Changing a minibinder against a Vibrio GGDEF domain-containing protein

The target is a GGDEF domain-containing protein from an unclassified Vibrio.

Target sequence: ELTGCYSRFKGNQLIEQQIQRAQPFTLLYIDLDGFKAVNDEFGHDAGDKVLQITAQRILHLLDDGQFATRIGGDEVILCLPNIEDTKELEQFQSFLQHACRAPMFIHFQNVHIGLSVGLARFPHEGSCSDSLIQHADQMMYLTKRSRT

Starting binder sequence: QTIEELSDEFKALAKELEDVLKKLGKAEDDDDDDDESEAFSLKMKAKLAIIEIMDIKQRKQEKEEAEEEAR

This is the structural model for those sequences.
């Protein structure tokens, strides 16, 4: 896989395994703000580089047992079984935003993207993979639309 | 940003990472609740430092390739 993230099918399978173990976890649904503009302005090769760099930044923030799944062109889900403390979750999101907002040098251009992030906590916000993903997606979308 | 400036940033981040890892080792050996919260923050700082080092390496490689192609 170009990004090093799990496929949608494998990621969903792993999330269901966490649910079957009855182990609490948090899902983060991530959308790359400005990704389409990068493709439009600099071409798909640049977009692929943005995805590669962003995914590697994300993967290096993960701890053992945590994982990332790419479910679309610019959409990634993180599964975080070992973070349930609200303070730690807020810190993780802060580090995530900081790491991914750093500029990228791609094709001699200084490229920036942002992240829109939504959360869903098992078991609090859903009982199966699909409902958790839908909840996190909705929360991510609301965050994206509320920015001015 | 010059290759020399990027090399200086790399050295500074490498020292920061070394210092963070030493503090993390002490925090993880302690069973105080405050030390557990500090250990999480230090772990995240170490991960961020690694990411920043990777970014510097990529920038240096791009600048070196650009200078080579300009010859």
């Amino acid at each position: 896989e170009l990004t090093g993230c799990y496929s949608r099918f494998k990621g969903n399978q792993l999330i269901e395994q966490q649910i079957q173990r009855a182990q609490p976890f948090t899902l983060l649904y991530i959308d790359l703000d400005g990704f389409k503009a990068v493709n439009d302005e600099f071409g798909h090769d640049a977009g692929d580089k943005v995805l590669q760099i962003t995914a590697q930044r994300i993967l290096h923030l993960l701890d053992d047992g945590q994982f990332a799944t790419r479910i679309g062109g610019d959409e990634v889900i993180l599964c975080l079984p070992n973070i349930e403390d609200t303070k730690e979750l807020e810190q993780f999101q802060s580090f995530l935003q900081h790491a991914c907002r750093a500029p990228m040098f791609i094709h001699f251009q200084n490229v920036h993207i942002g992240l829109s992030v939504g959360l869903a906590r098992f078991p609090h916000e859903g009982s199966c993979s699909d409902s958790l993903i839908q909840h996190a997606d909705q929360m991510m979308y609301l965050t994206k639309r509320s920015r001015t | 940003q010059t290759i020399e400036e990027l090399s200086d940033e790399f050295k500074a981040l490498a020292k920061e990472l070394e210092d963070v890892l030493k503090k993390l080792g002490k925090a993880e050996d302690d069973d105080d609740d405050d030390d557990e919260s500090e250990a999480f923050s230090l772990k995240m700082k170490a991960k961020l430092a690694i990411i920043e080092i990777m970014d510097i390496k990529q920038r240096k490689q791009e600048k070196e390739e650009a200078e080579e192609e300009a010859r």

Every structure and binding outcome here is a computed prediction, and none has been measured.

Round 1 tries F40→Q in the starting design, our first incumbent. According to the prediction, this makes the binder much worse at holding the target. F40, on the binder's second helix, rests against target I83, E88 and Q91. With glutamine there, the model cannot place the binder reliably. A flexible, polar amide is probably a poor substitute for a broad ring that covers both isoleucine and the carbon stems of polar side chains.

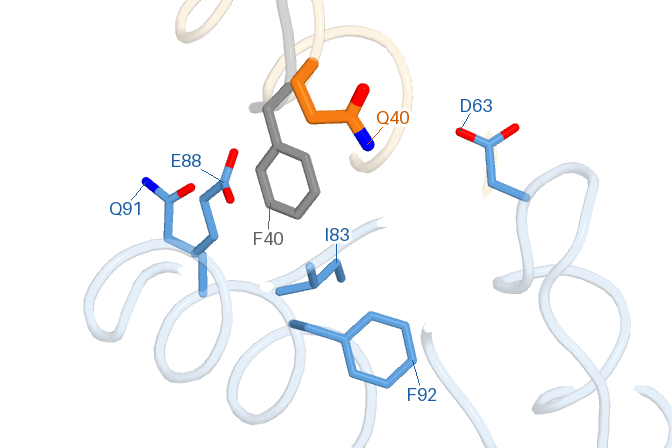
Binder F40→Q near target I83, E88 and Q91, with the old side chain gray, the new one orange and target residues blue. In every panel, a dashed line is a polar contact in that particular model; only those that persist from model to model count as bonds in the text.

Round 2 tries F40→Y, and predicted binding moves downward. Tyrosine still reaches target Q91 but loses I83 and E88. Elsewhere, binder K47 gains a salt bridge to target D63, while binder Q58 loses its hydrogen bond to the backbone of target F105. The added hydroxyl may not fit where the plain ring does. F40 stays.

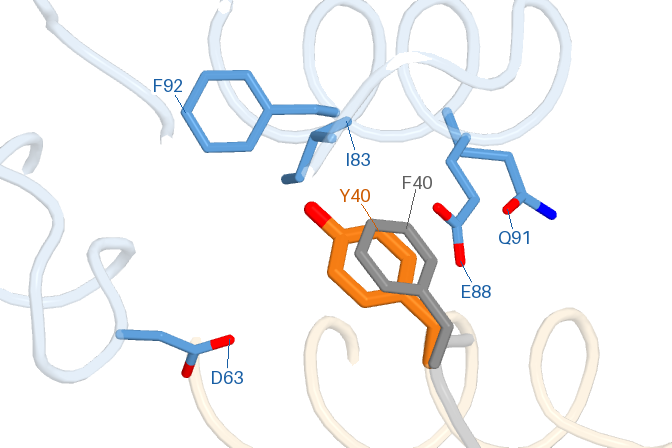
Binder F40→Y with target I83, E88, Q91 and F92.

In round 3, S37→L and K47→R together make predicted binding stronger. On the second helix, binder S37 only grazes target K87, whereas leucine lies against the stems of K87 and E88. Binder K47 touches target L61 and hydrogen-bonds to the backbone of L62. Arginine instead spreads across H60, L61 and D63 and forms a salt bridge with D63, which binder K43 gives up. Either change could supply the gain, and both enter the incumbent.

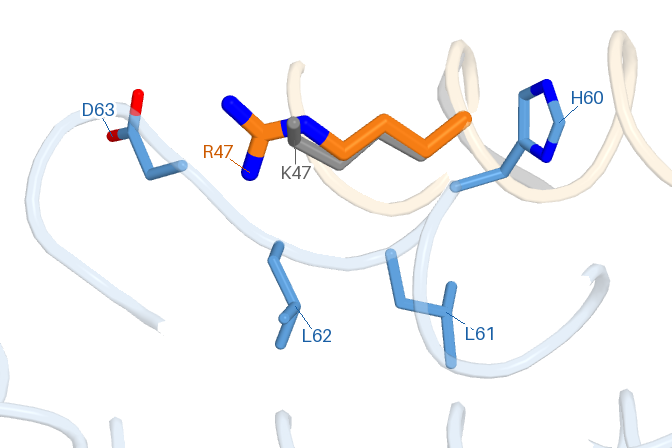
Binder K47→R with target H60, L61, L62 and D63.

Round 4 pairs M44→S with R47→H, and the prediction classes the mutant as strongly affinity-reducing. No dependable bound arrangement emerges. In the incumbent, M44 fills a hydrophobic patch of target L61, F92 and F95, which serine is probably too small and polar to cover. Histidine, shorter than arginine and mostly uncharged, is unlikely to keep the salt bridge to target D63. The two effects cannot be separated, and neither change is kept.

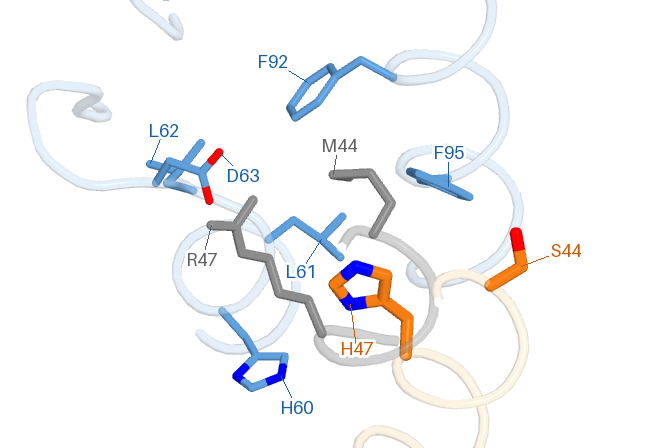
Binder R47→H and M44→S with target H60, L61, D63, F92 and F95.

Round 5 tries A66→R, and the expected effect is that binding gets neither stronger nor weaker. Near the end of the second helix, both alanine and arginine touch F108 in a target loop. Binder R47 gains a hydrogen bond to the backbone of target L61, but the longer side chain at 66 finds no new partner. The incumbent keeps alanine.

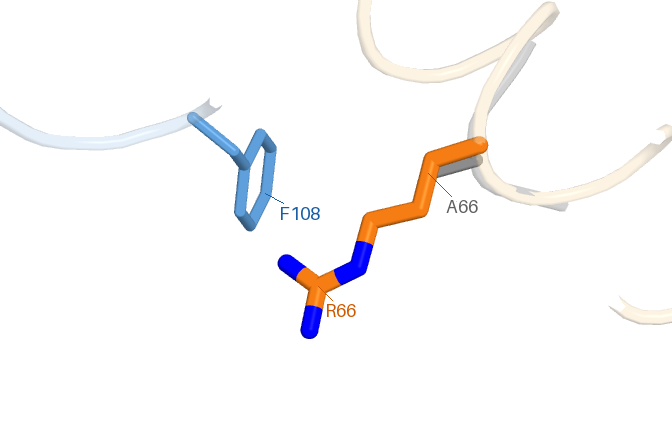
Binder A66→R beside target F108.

Round 6 combines F40→G, L48→F and D55→F. According to the prediction, the binder becomes far worse at holding the target. Its placement is too uncertain to read new contacts, so we reason from the old ones. Glycine removes the ring at 40 and tends to destabilize helices. Phenylalanine at 48 may crowd the site that leucine fills against target F95, H98 and A99. At 55 it removes the charge that pairs with target R57. Any of these could contribute, and all are dropped.

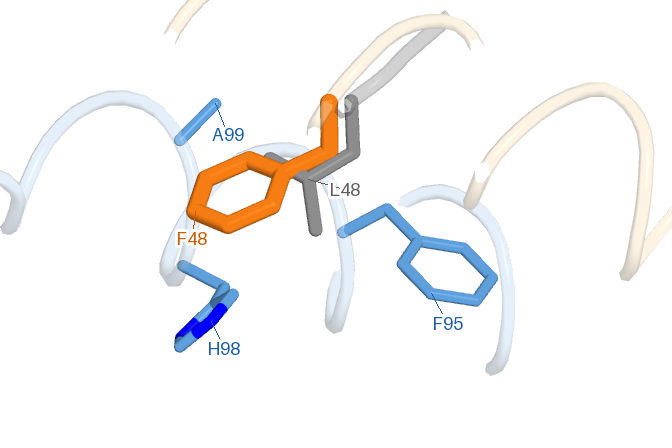
Binder L48→F with target F95, H98 and A99.

Round 7 tries K63→L, and predicted binding moves upward. The binder's lysine, late in the second helix, has no lasting partner on the target. Leucine meets both F105, on a target strand, and the nearby F108. Binder R47 also gains a hydrogen bond to the backbone of target L61, though that brought no benefit in round 5. The more plausible cause is leucine covering the aromatic rings. L63 joins the incumbent.

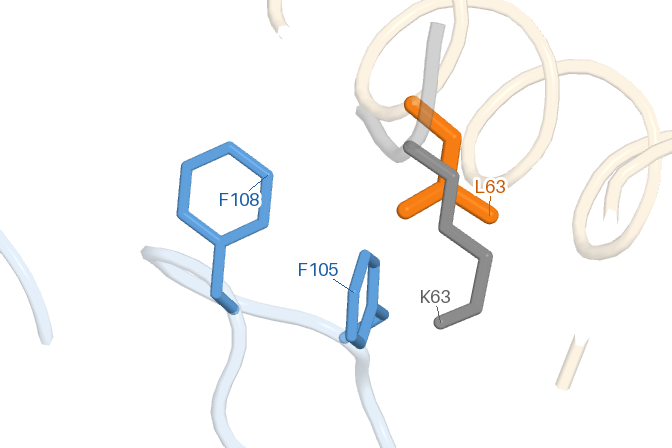
Binder K63→L with target F105 and F108.

In round 8, E36→L and F40→E make predicted binding much weaker. Binder E36 only brushes target E88, and leucine makes no consistent contact. Glutamate at 40 loses the ring's hold on target I83, E88, Q91 and F92, and its charge may be repelled by E88. Binder L37 also comes away from target K87 and E88, and binder M44 from target L61. Earlier rounds make F40→E the main suspect, although it is not tested alone. The incumbent stands.

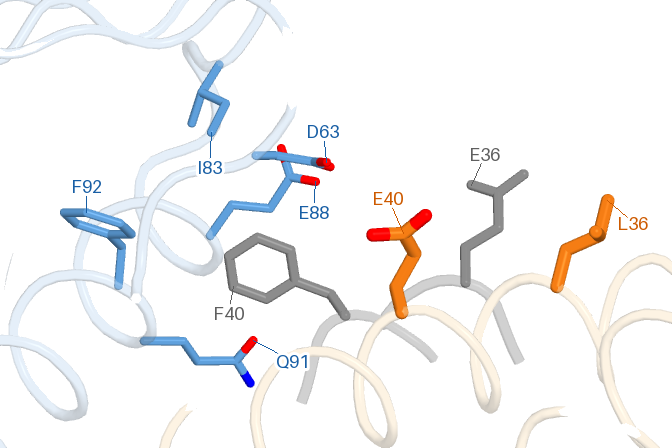
Binder F40→E and E36→L with target I83, E88, Q91 and F92.

Round 9 tries E62→D, which the prediction classes as affinity-neutral. Both acids touch target F105 from the binder's second helix. Binder Q58 loses its hydrogen bond to the F105 backbone, and binder L63 slips off target F108, with little apparent cost. This end of the interface seems to tolerate small rearrangements. E62 remains.

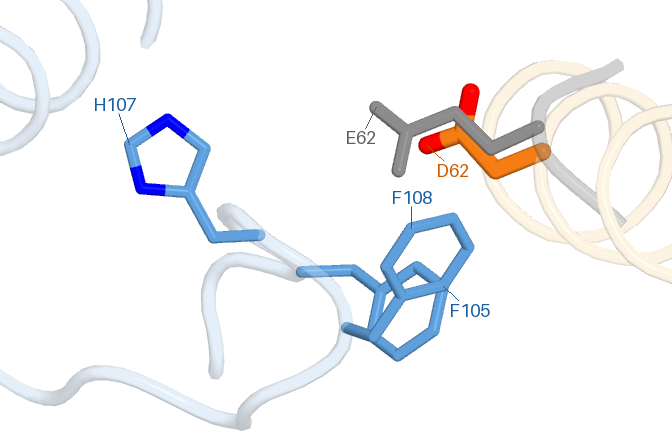
Binder E62→D with target F105, H107 and F108.

Round 10 combines L37→Y, I51→F and R59→Q, and the expected effect is that binding gets much weaker. The model finds no convincing way to seat the binder. In the incumbent, I51 nestles against R57, H60 and L61 on a target helix, where a rigid ring may be too bulky. Tyrosine could likewise disturb the fit of L37 against target K87 and E88. Binder R59 touches target F105 and hydrogen-bonds to N110, which the shorter glutamine may not reach. No single cause is established, and the set is discarded.

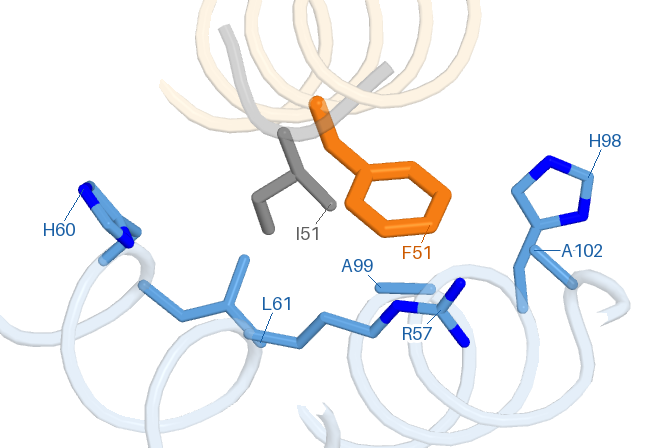
Binder I51→F with target R57, H60, L61 and A99.

Round 11 tries R47→F. According to the prediction, this leaves the binder much worse at holding the target. Arginine's salt bridge to target D63 and its hydrogen bond to the L61 backbone disappear, and the ring settles against L61, F95 and A99. The whole binder shifts: its F40 leaves target I83 for F95, its M44 reaches target S94 and H98, and its L37 loses target K87 and E88. A long, positive side chain at 47 appears to keep the helix in register, so R47 stays.

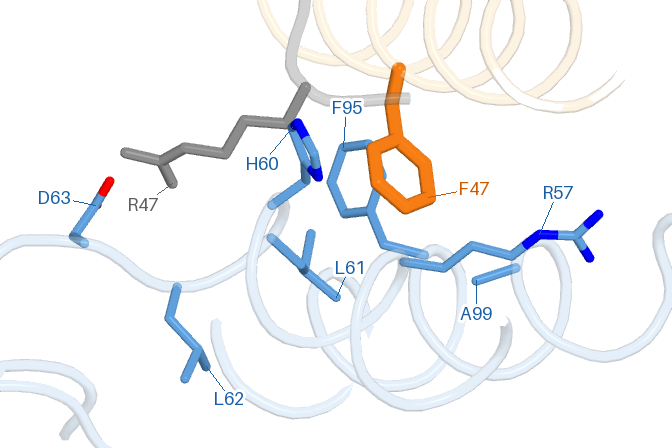
Binder R47→F with target H60, L61, D63, F95 and A99.

Round 12 combines S41→Y, D55→E and R59→Q, and predicted binding moves upward. Binder S41 scarcely reaches target Q91 and F95, while tyrosine lies against both. Glutamate at 55 preserves the salt bridge to target R57. Glutamine at 59 stays on target F105 without arginine's hydrogen bond to N110, and binder Q58 loses its bond to the F105 backbone. The tyrosine's added coverage is an attractive explanation, but it is not isolated. All three changes enter the incumbent, which also suggests that R59→Q was not the main trouble in round 10.

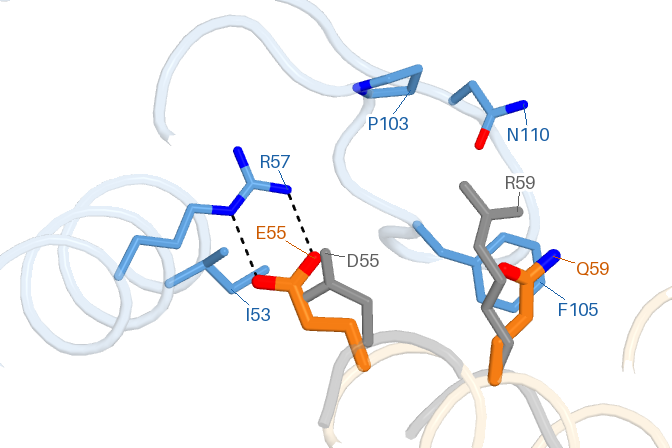
Binder D55→E and R59→Q with target R57, F105 and N110.

In round 13, Q59→V makes predicted binding weaker. Both residues touch target F105, so the contacts do not explain the loss. Valine is shorter than glutamine or arginine, and its branching near the backbone suits a helix less well, either of which might matter. Q59 is retained.

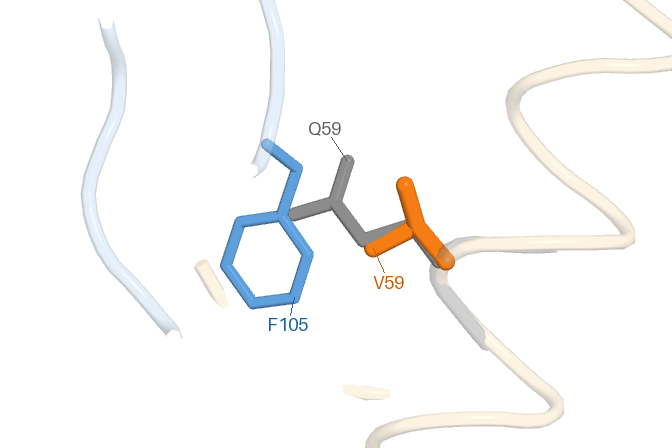
Binder Q59→V beside target F105.

Round 14 combines E9→L, I56→T and A66→R, and the prediction classes the mutant as strongly affinity-reducing. Binder positions 9, on the first helix, and 56, on the second, have no regular target contact before or after, and 66 still touches target F108. Yet binder M54 loses target H60, and binder E62 and L63 lose target F105. New contacts from binder L37 to target Q91 and binder K43 to target D63 do not compensate. An indirect effect on the binder's own structure is possible. The incumbent is unchanged.

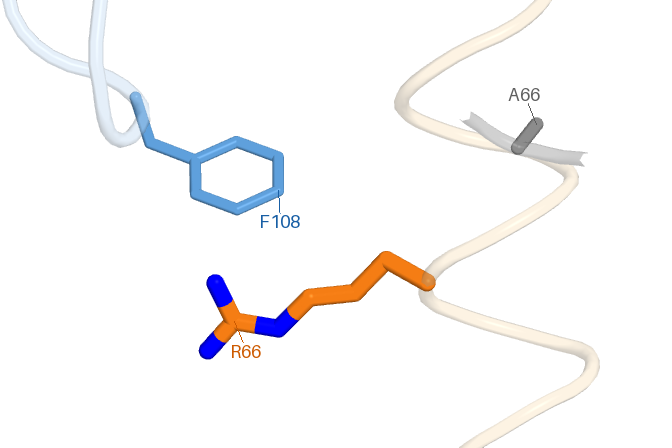
Binder A66→R beside target F108, with the previous binder superimposed on the new model.

Round 15 tries A66→R alone on the current incumbent, and binding is expected to get neither stronger nor weaker. As in round 5, arginine simply takes over alanine's contact with target F108. By itself, then, it does not account for round 14. A66 stays.

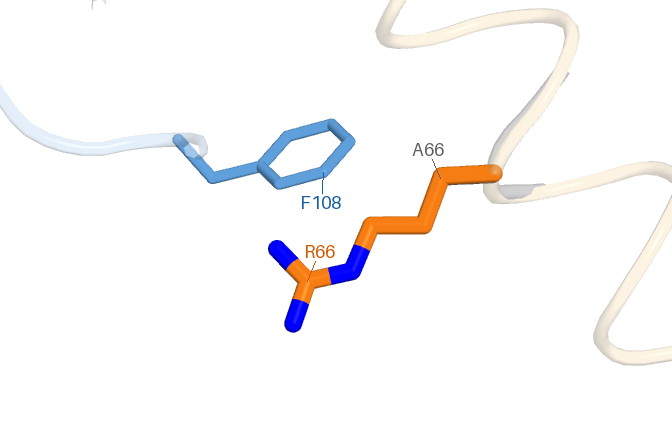
Binder A66→R next to target F108.

Round 16 combines E9→L, D30→A and A66→R. According to the prediction, the binder is no better or worse at holding the target, and the changes are not adopted. Position 9 and the binder's loop position 30 remain without settled target partners, while 66 stays on target F108. Since E9→L and A66→R are tolerated here, suspicion for round 14 falls on I56→T. Isoleucine may support the binder's fold better than the smaller, polar threonine, though that change is never tested alone.

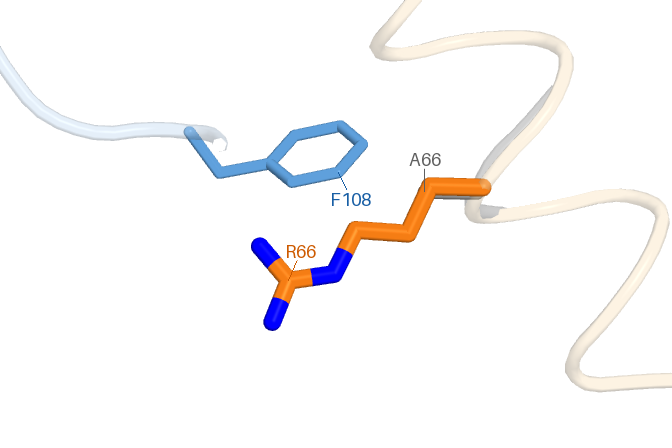
Binder A66→R with target F108.

Round 17 tries E62→I, and predicted binding shows no clear movement. The binder's glutamate touches target F105, and isoleucine reaches F108 as well. Binder L63 already covers both rings, which may leave little for another hydrophobic residue to add. The incumbent keeps E62.

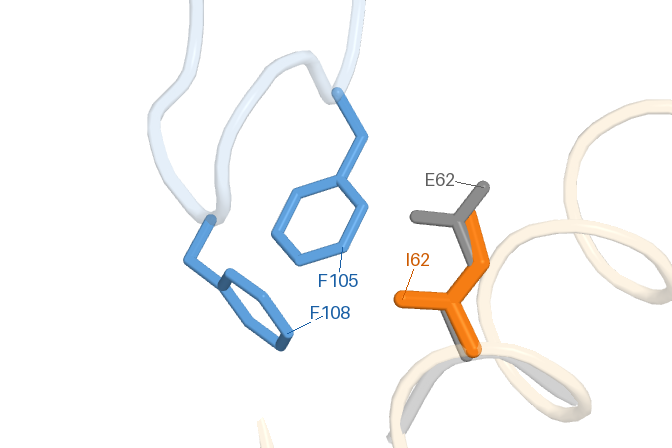
Binder E62→I with target F105 and F108.

In round 18, M54→I and A66→R make predicted binding no different. At 54, on the binder's second helix, isoleucine touches target H60 just as methionine does, and 66 again meets target F108. Either nonpolar side chain seems adequate beside the histidine. Neither change is carried forward.

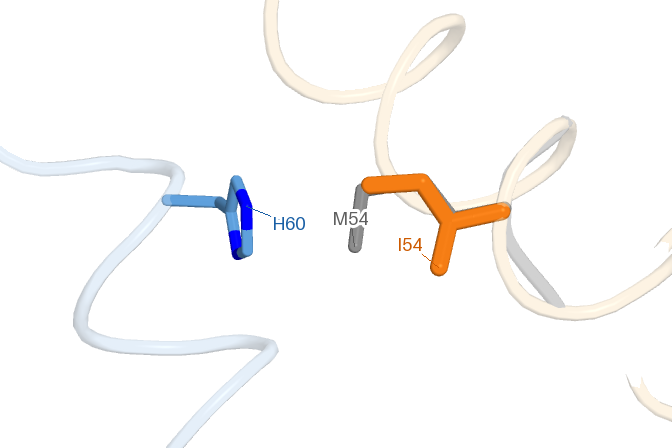
Binder M54→I beside target H60.

The best design overall is the incumbent from round 12, carrying S37→L, S41→Y, K47→R, D55→E, R59→Q and K63→L. It is predicted to bind far better than the starting design, and its interface is modelled with confidence.

Final binder sequence: QTIEELSDEFKALAKELEDVLKKLGKAEDDDDDDDELEAFYLKMKARLAIIEIMEIKQQKQELEEAEEEAR

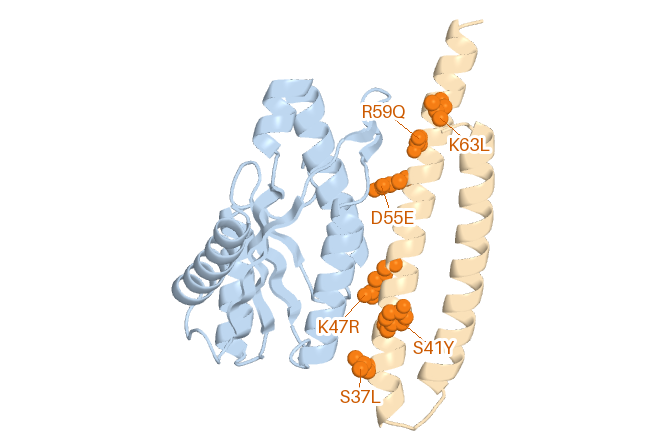
The final complex, with the target pale blue, the binder pale orange and side chains that differ from the start shown as orange spheres.

For this target, the predictions favor one long binder helix with a well-fitted hydrophobic face. Phenylalanine at 40 sits against target I83, E88 and Q91. Flexible or aliphatic side chains at 44, 48 and 51 cover the surface around target L61, F92, F95 and A99. Leucine at 37 and tyrosine at 41 extend the coverage over target K87, E88, Q91 and F95, though each arrives with other changes. Farther along, leucine at 63 is favored against target F105 and F108.

The predictions also favor complementary charges beside this face: arginine at binder 47 for target D63, and an acid at binder 55 for target R57. Binder positions 54, 62 and 66 tolerate the alternatives tried. The changes to avoid are polar replacements for F40, even tyrosine, along with phenylalanine at 47 and valine at 59. With less certainty, since the evidence comes from combined changes, the predictions also argue against shrinking M44, putting rings at 48 or 51, and replacing I56 with threonine.